# Substitutions in a helical minibinder against an AraC-type domain

A tryptophan set in a β-strand, among leucines and phenylalanines, marks the site examined here on the AraC-type arabinose-binding/dimerisation domain-containing protein from Chromobacterium. The starting binder was a 69-residue miniprotein that met this site with two helices. All structures and outcomes were computed, so each verdict reflects a predicted interface and not a measured affinity.

Target sequence: MALILAGQAFDADAFDAPVIGIAADMGVHDSGRHCHQRHQLLFAAAGCITIELADTLCLLPPSRAAWIPAGTAHRALMRGVVAYRSLYFAPELPFPAPPLQVLEVNPLLREVIERMAFWPWMSRPSGSGACWRYSRGIAGG

Starting binder: MKFSEEERRELRMQYKLKRRLLRRLLRMERRGGPSESELEELSKMLMEIIKMQMKIIELERKRRRRRRQ

The binder's first helix lay along the target's helical residues L108, V112 and R115. Its second helix crossed the strands bearing the tryptophan, W67, and F89, reaching from target P18 to target L103. Each new design was made from the best design so far and compared with it.

## Design 1: L39→I

With L39→I, early in the second helix, the binder scored above the starting design. Leucine had touched only target P18, whereas isoleucine also reached V19 and W121. Branching nearer the backbone probably suited this nonpolar corner, and the substitution was carried forward.

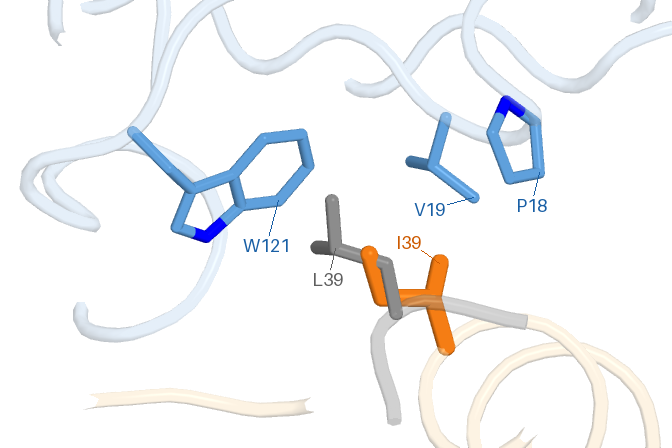
Binder L39→I, with the old side chain in gray, the new one in orange, and target P18, V19 and W121 in blue. The close-ups each come from a single predicted structure, whose polar contacts are dashed; only those that persist from model to model count as bonds in the text.

## Design 2: L22→E and K44→L

The pair L22→E and K44→L ranked far lower than the best design so far and was discarded. In the first helix, L22 had rested against target E111 and V112, but glutamate found no lasting partner. In the second, L44 leaned on target F95, which lysine had only grazed. Replacing nonpolar packing with a negative charge near target E111 was the likelier cause, although neither substitution was tested alone.

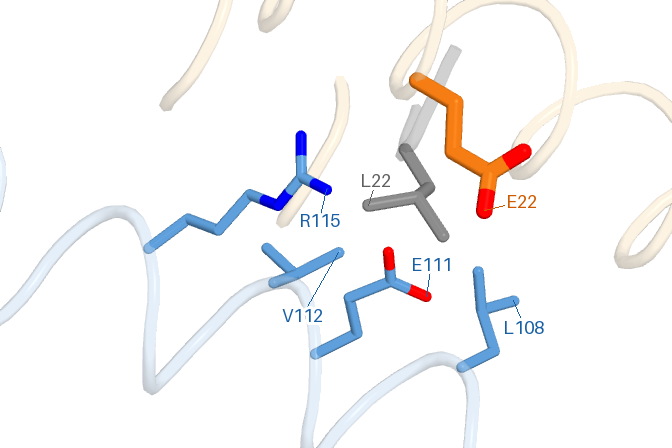
Binder L22→E beside target L108, E111, V112 and R115.

## Design 3: E36→R and M47→L

Together, E36→R and M47→L in the second helix outperformed the best design so far in silico, and both were kept. E36 had lain against target P18; arginine instead formed a salt bridge with target D16 and a hydrogen bond to its backbone. L47 retained methionine's contacts with target W67, F89 and F95 while exchanging P98 for L93. The gain could have come from complementary charge, from leucine's fit among the aromatic rings, or from both.

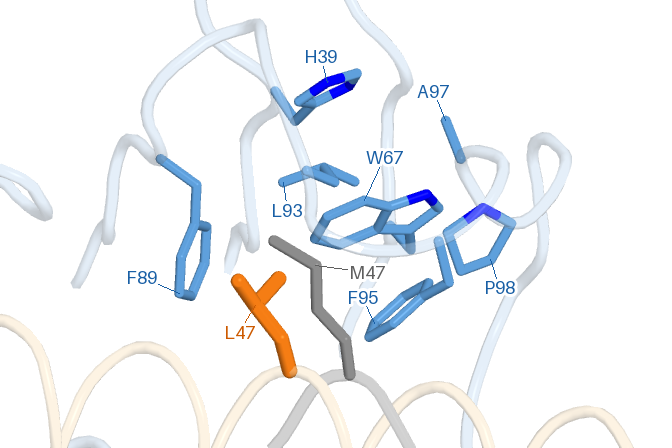
Binder M47→L among target W67, F89, L93, F95 and P98.

## Design 4: L46→I

L46→I, midway along the second helix, scored far below the best design so far and was dropped. Both isomers touched target F89, V112 and M116, so the local contacts did not explain the result. Farther along, binder M54 lost target W67, P98 and L103, which may indicate that the helix sat differently in this design.

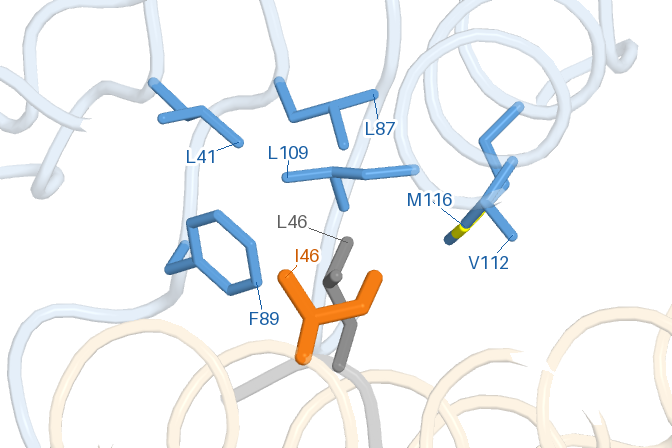
Binder L46→I with target L41, L87, F89, L109, V112 and M116.

## Design 5: E40→K and R61→K

Introducing E40→K and R61→K into the second helix left the ranking essentially unchanged, and neither was adopted. Position 40 touched target P18 with either charge, as might be expected beside an uncharged ring. K61 lacked arginine's hydrogen bond to target Q101, at no evident net cost.

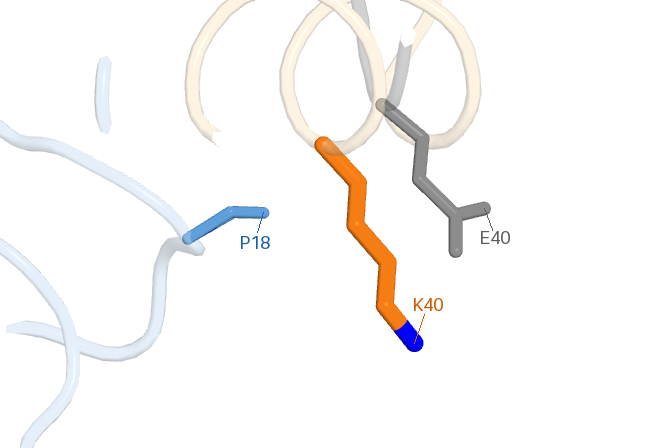
Binder E40→K next to target P18.

## Design 6: K51→E and Q53→L

The second-helix combination of K51→E and Q53→L underperformed severely in silico and was set aside. K51 had lain against target F95, whereas glutamate only brushed P96 and P98. L53 touched target L103 but could not reproduce glutamine's hydrogen bond to the backbone of target E104. Removing a polar partner from that strand may have been costly, but the two effects were not separated.

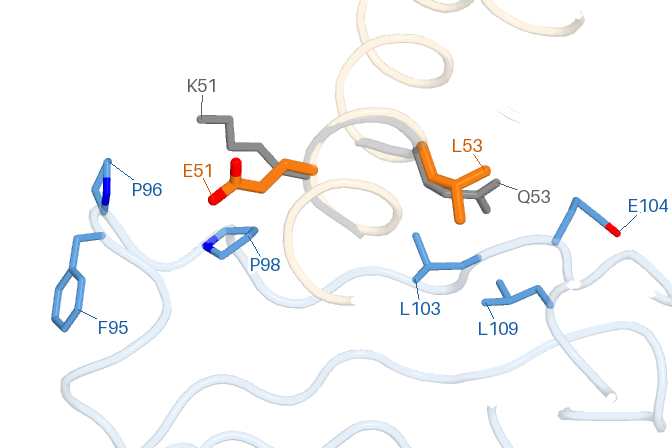
Binder Q53→L and K51→E with target F95, P96, P98, L103 and E104.

## Design 7: L21→K and L25→I

A design carrying L21→K and L25→I in the first helix ranked far lower and was not retained. L21 had covered target V112, and L25 had covered target V112, M116 and W119. Neither replacement held a stable contact, and the binder shifted on the target. The leucines probably helped seat the helix on this nonpolar surface, though the blame could not be divided between the new charge and the new shape.

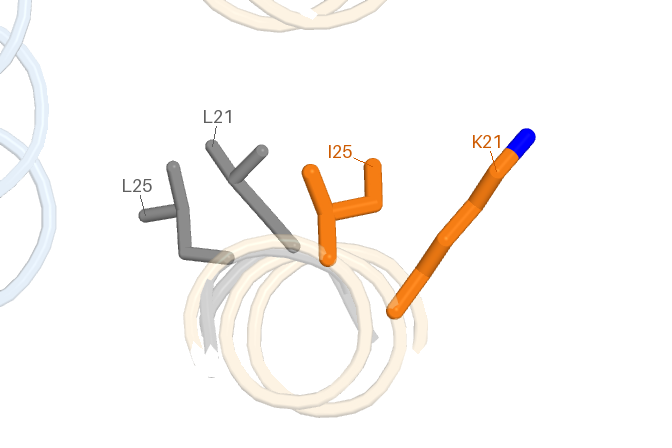
Binder L25→I and L21→K, with the old binder superimposed on the new pose.

## Design 8: K18→E and I57→Q

With K18→E in the first helix and I57→Q in the second, the binder scored above the best design so far, and both were carried forward. K18 had touched target L108; glutamate kept that contact, added L109 and hydrogen-bonded to N106. I57 had rested on target Q101, whereas glutamine lay against L103 and bonded to the backbone of V102 and E104. An amide can both donate and accept hydrogen bonds, which suits exposed strand backbone. Meanwhile, binder Q14 gained a bond to target N106, and binder Q53 traded its bond to target E104 for packing against L103.

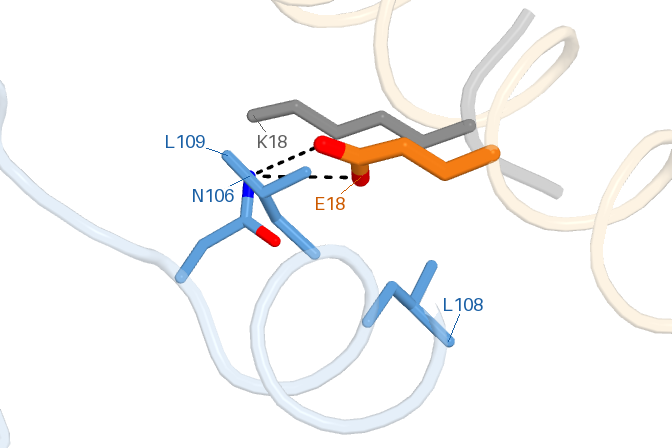
Binder K18→E beside target N106, L108 and L109.

## Design 9: K44→D

K44→D scored level with the best design so far and was not kept. Lysine had no persistent partner at this second-helix position, and aspartate merely grazed target P94, suggesting a site too peripheral for charge to matter much.

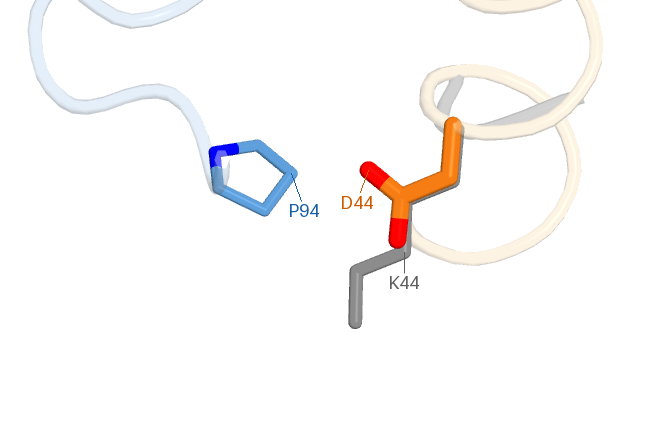
Binder K44→D near target P94.

## Design 10: E18→K

The reversion E18→K ranked lower, so glutamate stayed in the first helix. Lysine still bonded to target N106 and touched L108 and L109, leaving the direct contacts uninformative. Among several changes elsewhere, binder Q14 lost its bond to target N106, so glutamate may have supported that polar network better. This single substitution showed that E18 contributed in its own right.

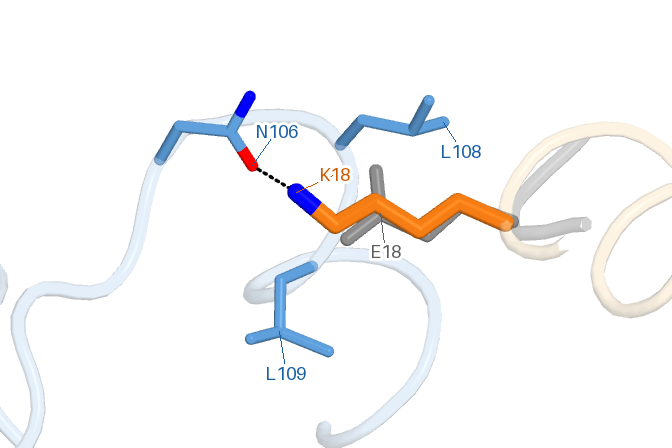
Binder E18→K beside target N106, L108 and L109.

## Design 11: Y15→V and L46→I

Combining Y15→V with L46→I made no appreciable difference in silico, and neither was retained. In the first helix, Y15 had covered target N106 and L108, while the smaller valine scarcely reached L108. I46 kept leucine's contacts with target F89 and M116. The large penalty of design 4 did not recur, so the effect of isoleucine apparently depended on the surrounding sequence, which now included V15, E18 and Q57.

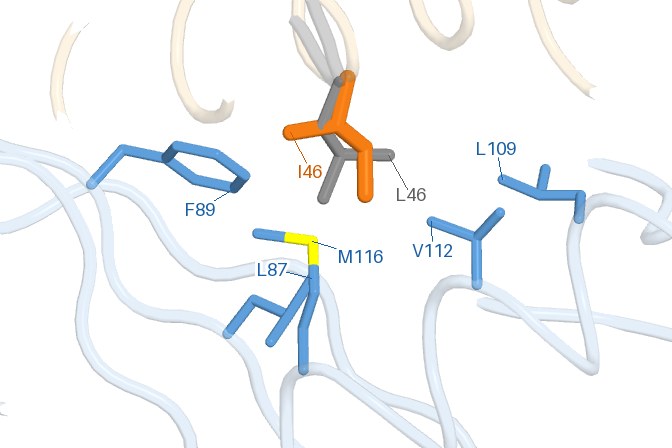
Binder L46→I with target L87, F89, L109, V112 and M116.

## Design 12: L21→M

L21→M in the first helix ranked on a par with the best design so far, and leucine remained. Methionine preserved the contact with target V112 and extended to M116. Another flexible nonpolar side chain thus seemed acceptable, although its extra reach brought no clear benefit.

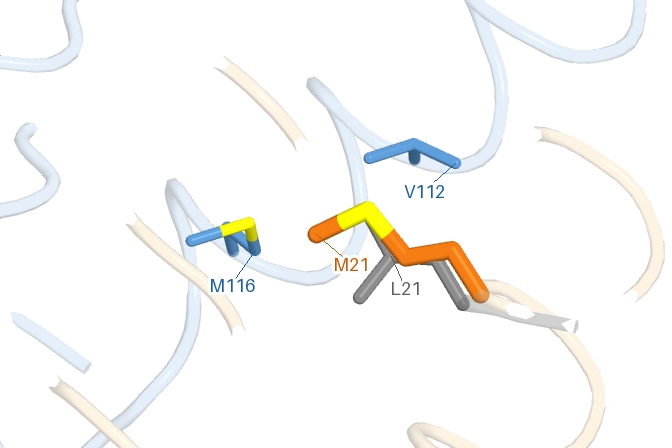
Binder L21→M against target V112 and M116.

## Design 13: R19→G and K51→L

R19→G and K51→L were together expected neither to help nor to hurt, and were left out. Position 19, in the first helix, only skimmed target L108 before and after. L51 kept lysine's contact with target F95 and added P98. Neither positive charge appeared essential.

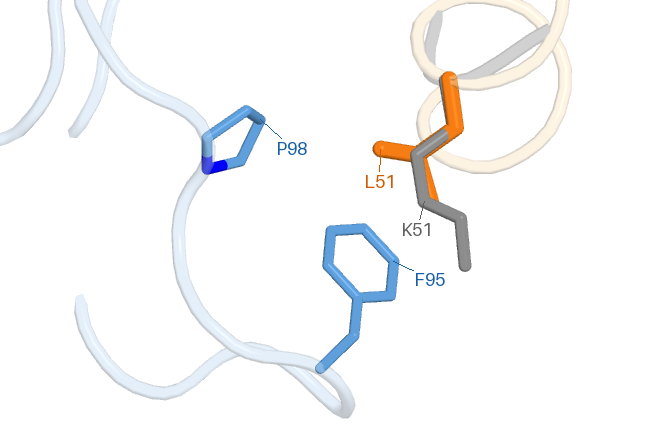
Binder K51→L near target F95 and P98.

## Design 14: Q14→F and L47→E

Making Q14→F and L47→E produced a design that scored far below the best so far and was discarded. In the first helix, F14 touched target N106 without glutamine's hydrogen bond. E47 stayed against target L93 and F95 but lost leucine's contacts with W67 and F89. A carboxylate is costly to bury among nonpolar groups, making position 47 the stronger suspect, though the lost bond may also have mattered.

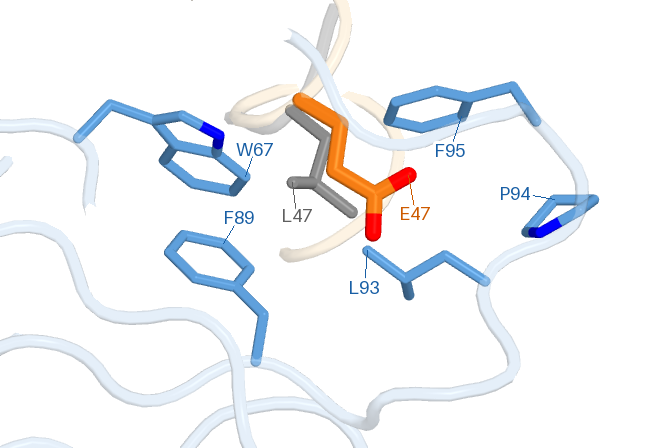
Binder L47→E among target W67, F89, L93 and F95.

## Design 15: S43→R and Q53→W

S43→R with Q53→W, both in the second helix, greatly underperformed in silico and went no further. Serine had touched target V19; arginine added P18, F89 and a backbone hydrogen bond at E92. Tryptophan kept glutamine's contact with target L103, adding E104 and a backbone bond at V102. However, binder I50 lost target L41, binder M54 lost target W67, and binder Q14 lost its bond to target N106. One or both bulky residues may have gained contacts at the expense of the wider fit.

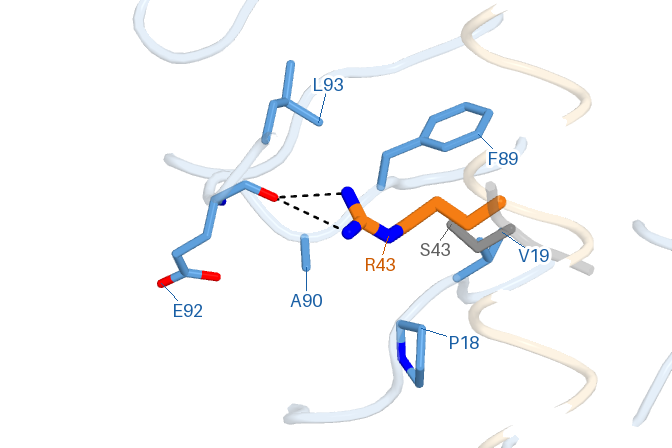
Binder S43→R with target P18, V19, F89 and E92.

## Design 16: E40→K and K51→D

With E40→K and K51→D, the ranking held about steady, and neither was adopted. Position 40 again kept target P18, while D51 gave up target F95 and only brushed P98. This tolerance of an acid at position 51 pointed toward Q53→L as the liability in design 6, although both the acid and the background differed.

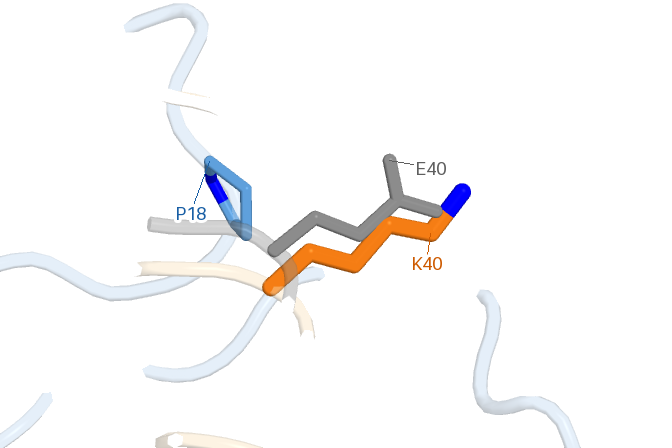
Binder E40→K next to target P18.

## The final design: K18→E, E36→R, L39→I, M47→L and I57→Q

Design 8 was the best overall. It ranked far higher than the starting binder, and its interface was predicted with confidence.

Final binder: MKFSEEERRELRMQYKLERRLLRRLLRMERRGGPSRSEIEELSKMLLEIIKMQMKIQELERKRRRRRRQ

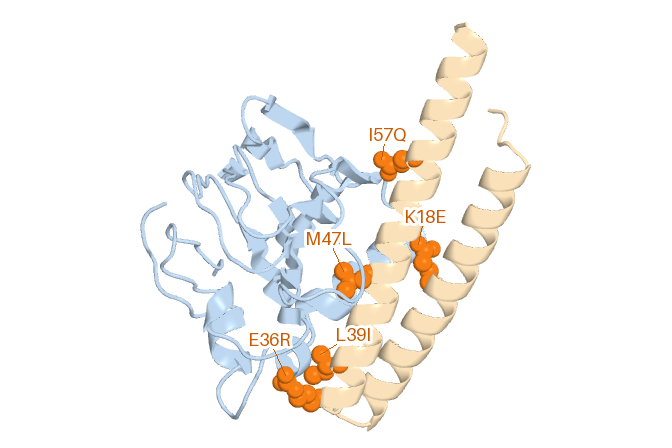
The final complex, with the target in pale blue, the binder in pale orange and the side chains that differ from the start as orange spheres.

The predictions favored a nonpolar center. Binder L46, L47, I50 and M54 covered the surface around target W67 and F89, with isoleucine preferred at position 39 beside target P18. On the first helix, L21, L22 and L25 met target E111, V112 and M116, and methionine was acceptable at 21.

Around that center, the predictions favored matched polar groups: binder E18 and Q14 at target N106, binder R36 at target D16, and binder Q57 along the backbone of target V102 and E104. Of these, only E18 was tested alone. Binder positions 19, 40, 44 and 61 tolerated change, as did 51 in some combinations.

The designs expected to hurt binding most placed charge at binder position 21, 22 or 47, or replaced Q53 with a hydrophobic residue, once alongside a bulky residue at 43. These warnings all came from paired substitutions, while isoleucine at 46 was a risk that depended on context. Overall, the modelled site favored closely fitted aliphatic side chains at its center, with charges and amides at the rim where the target offered them partners.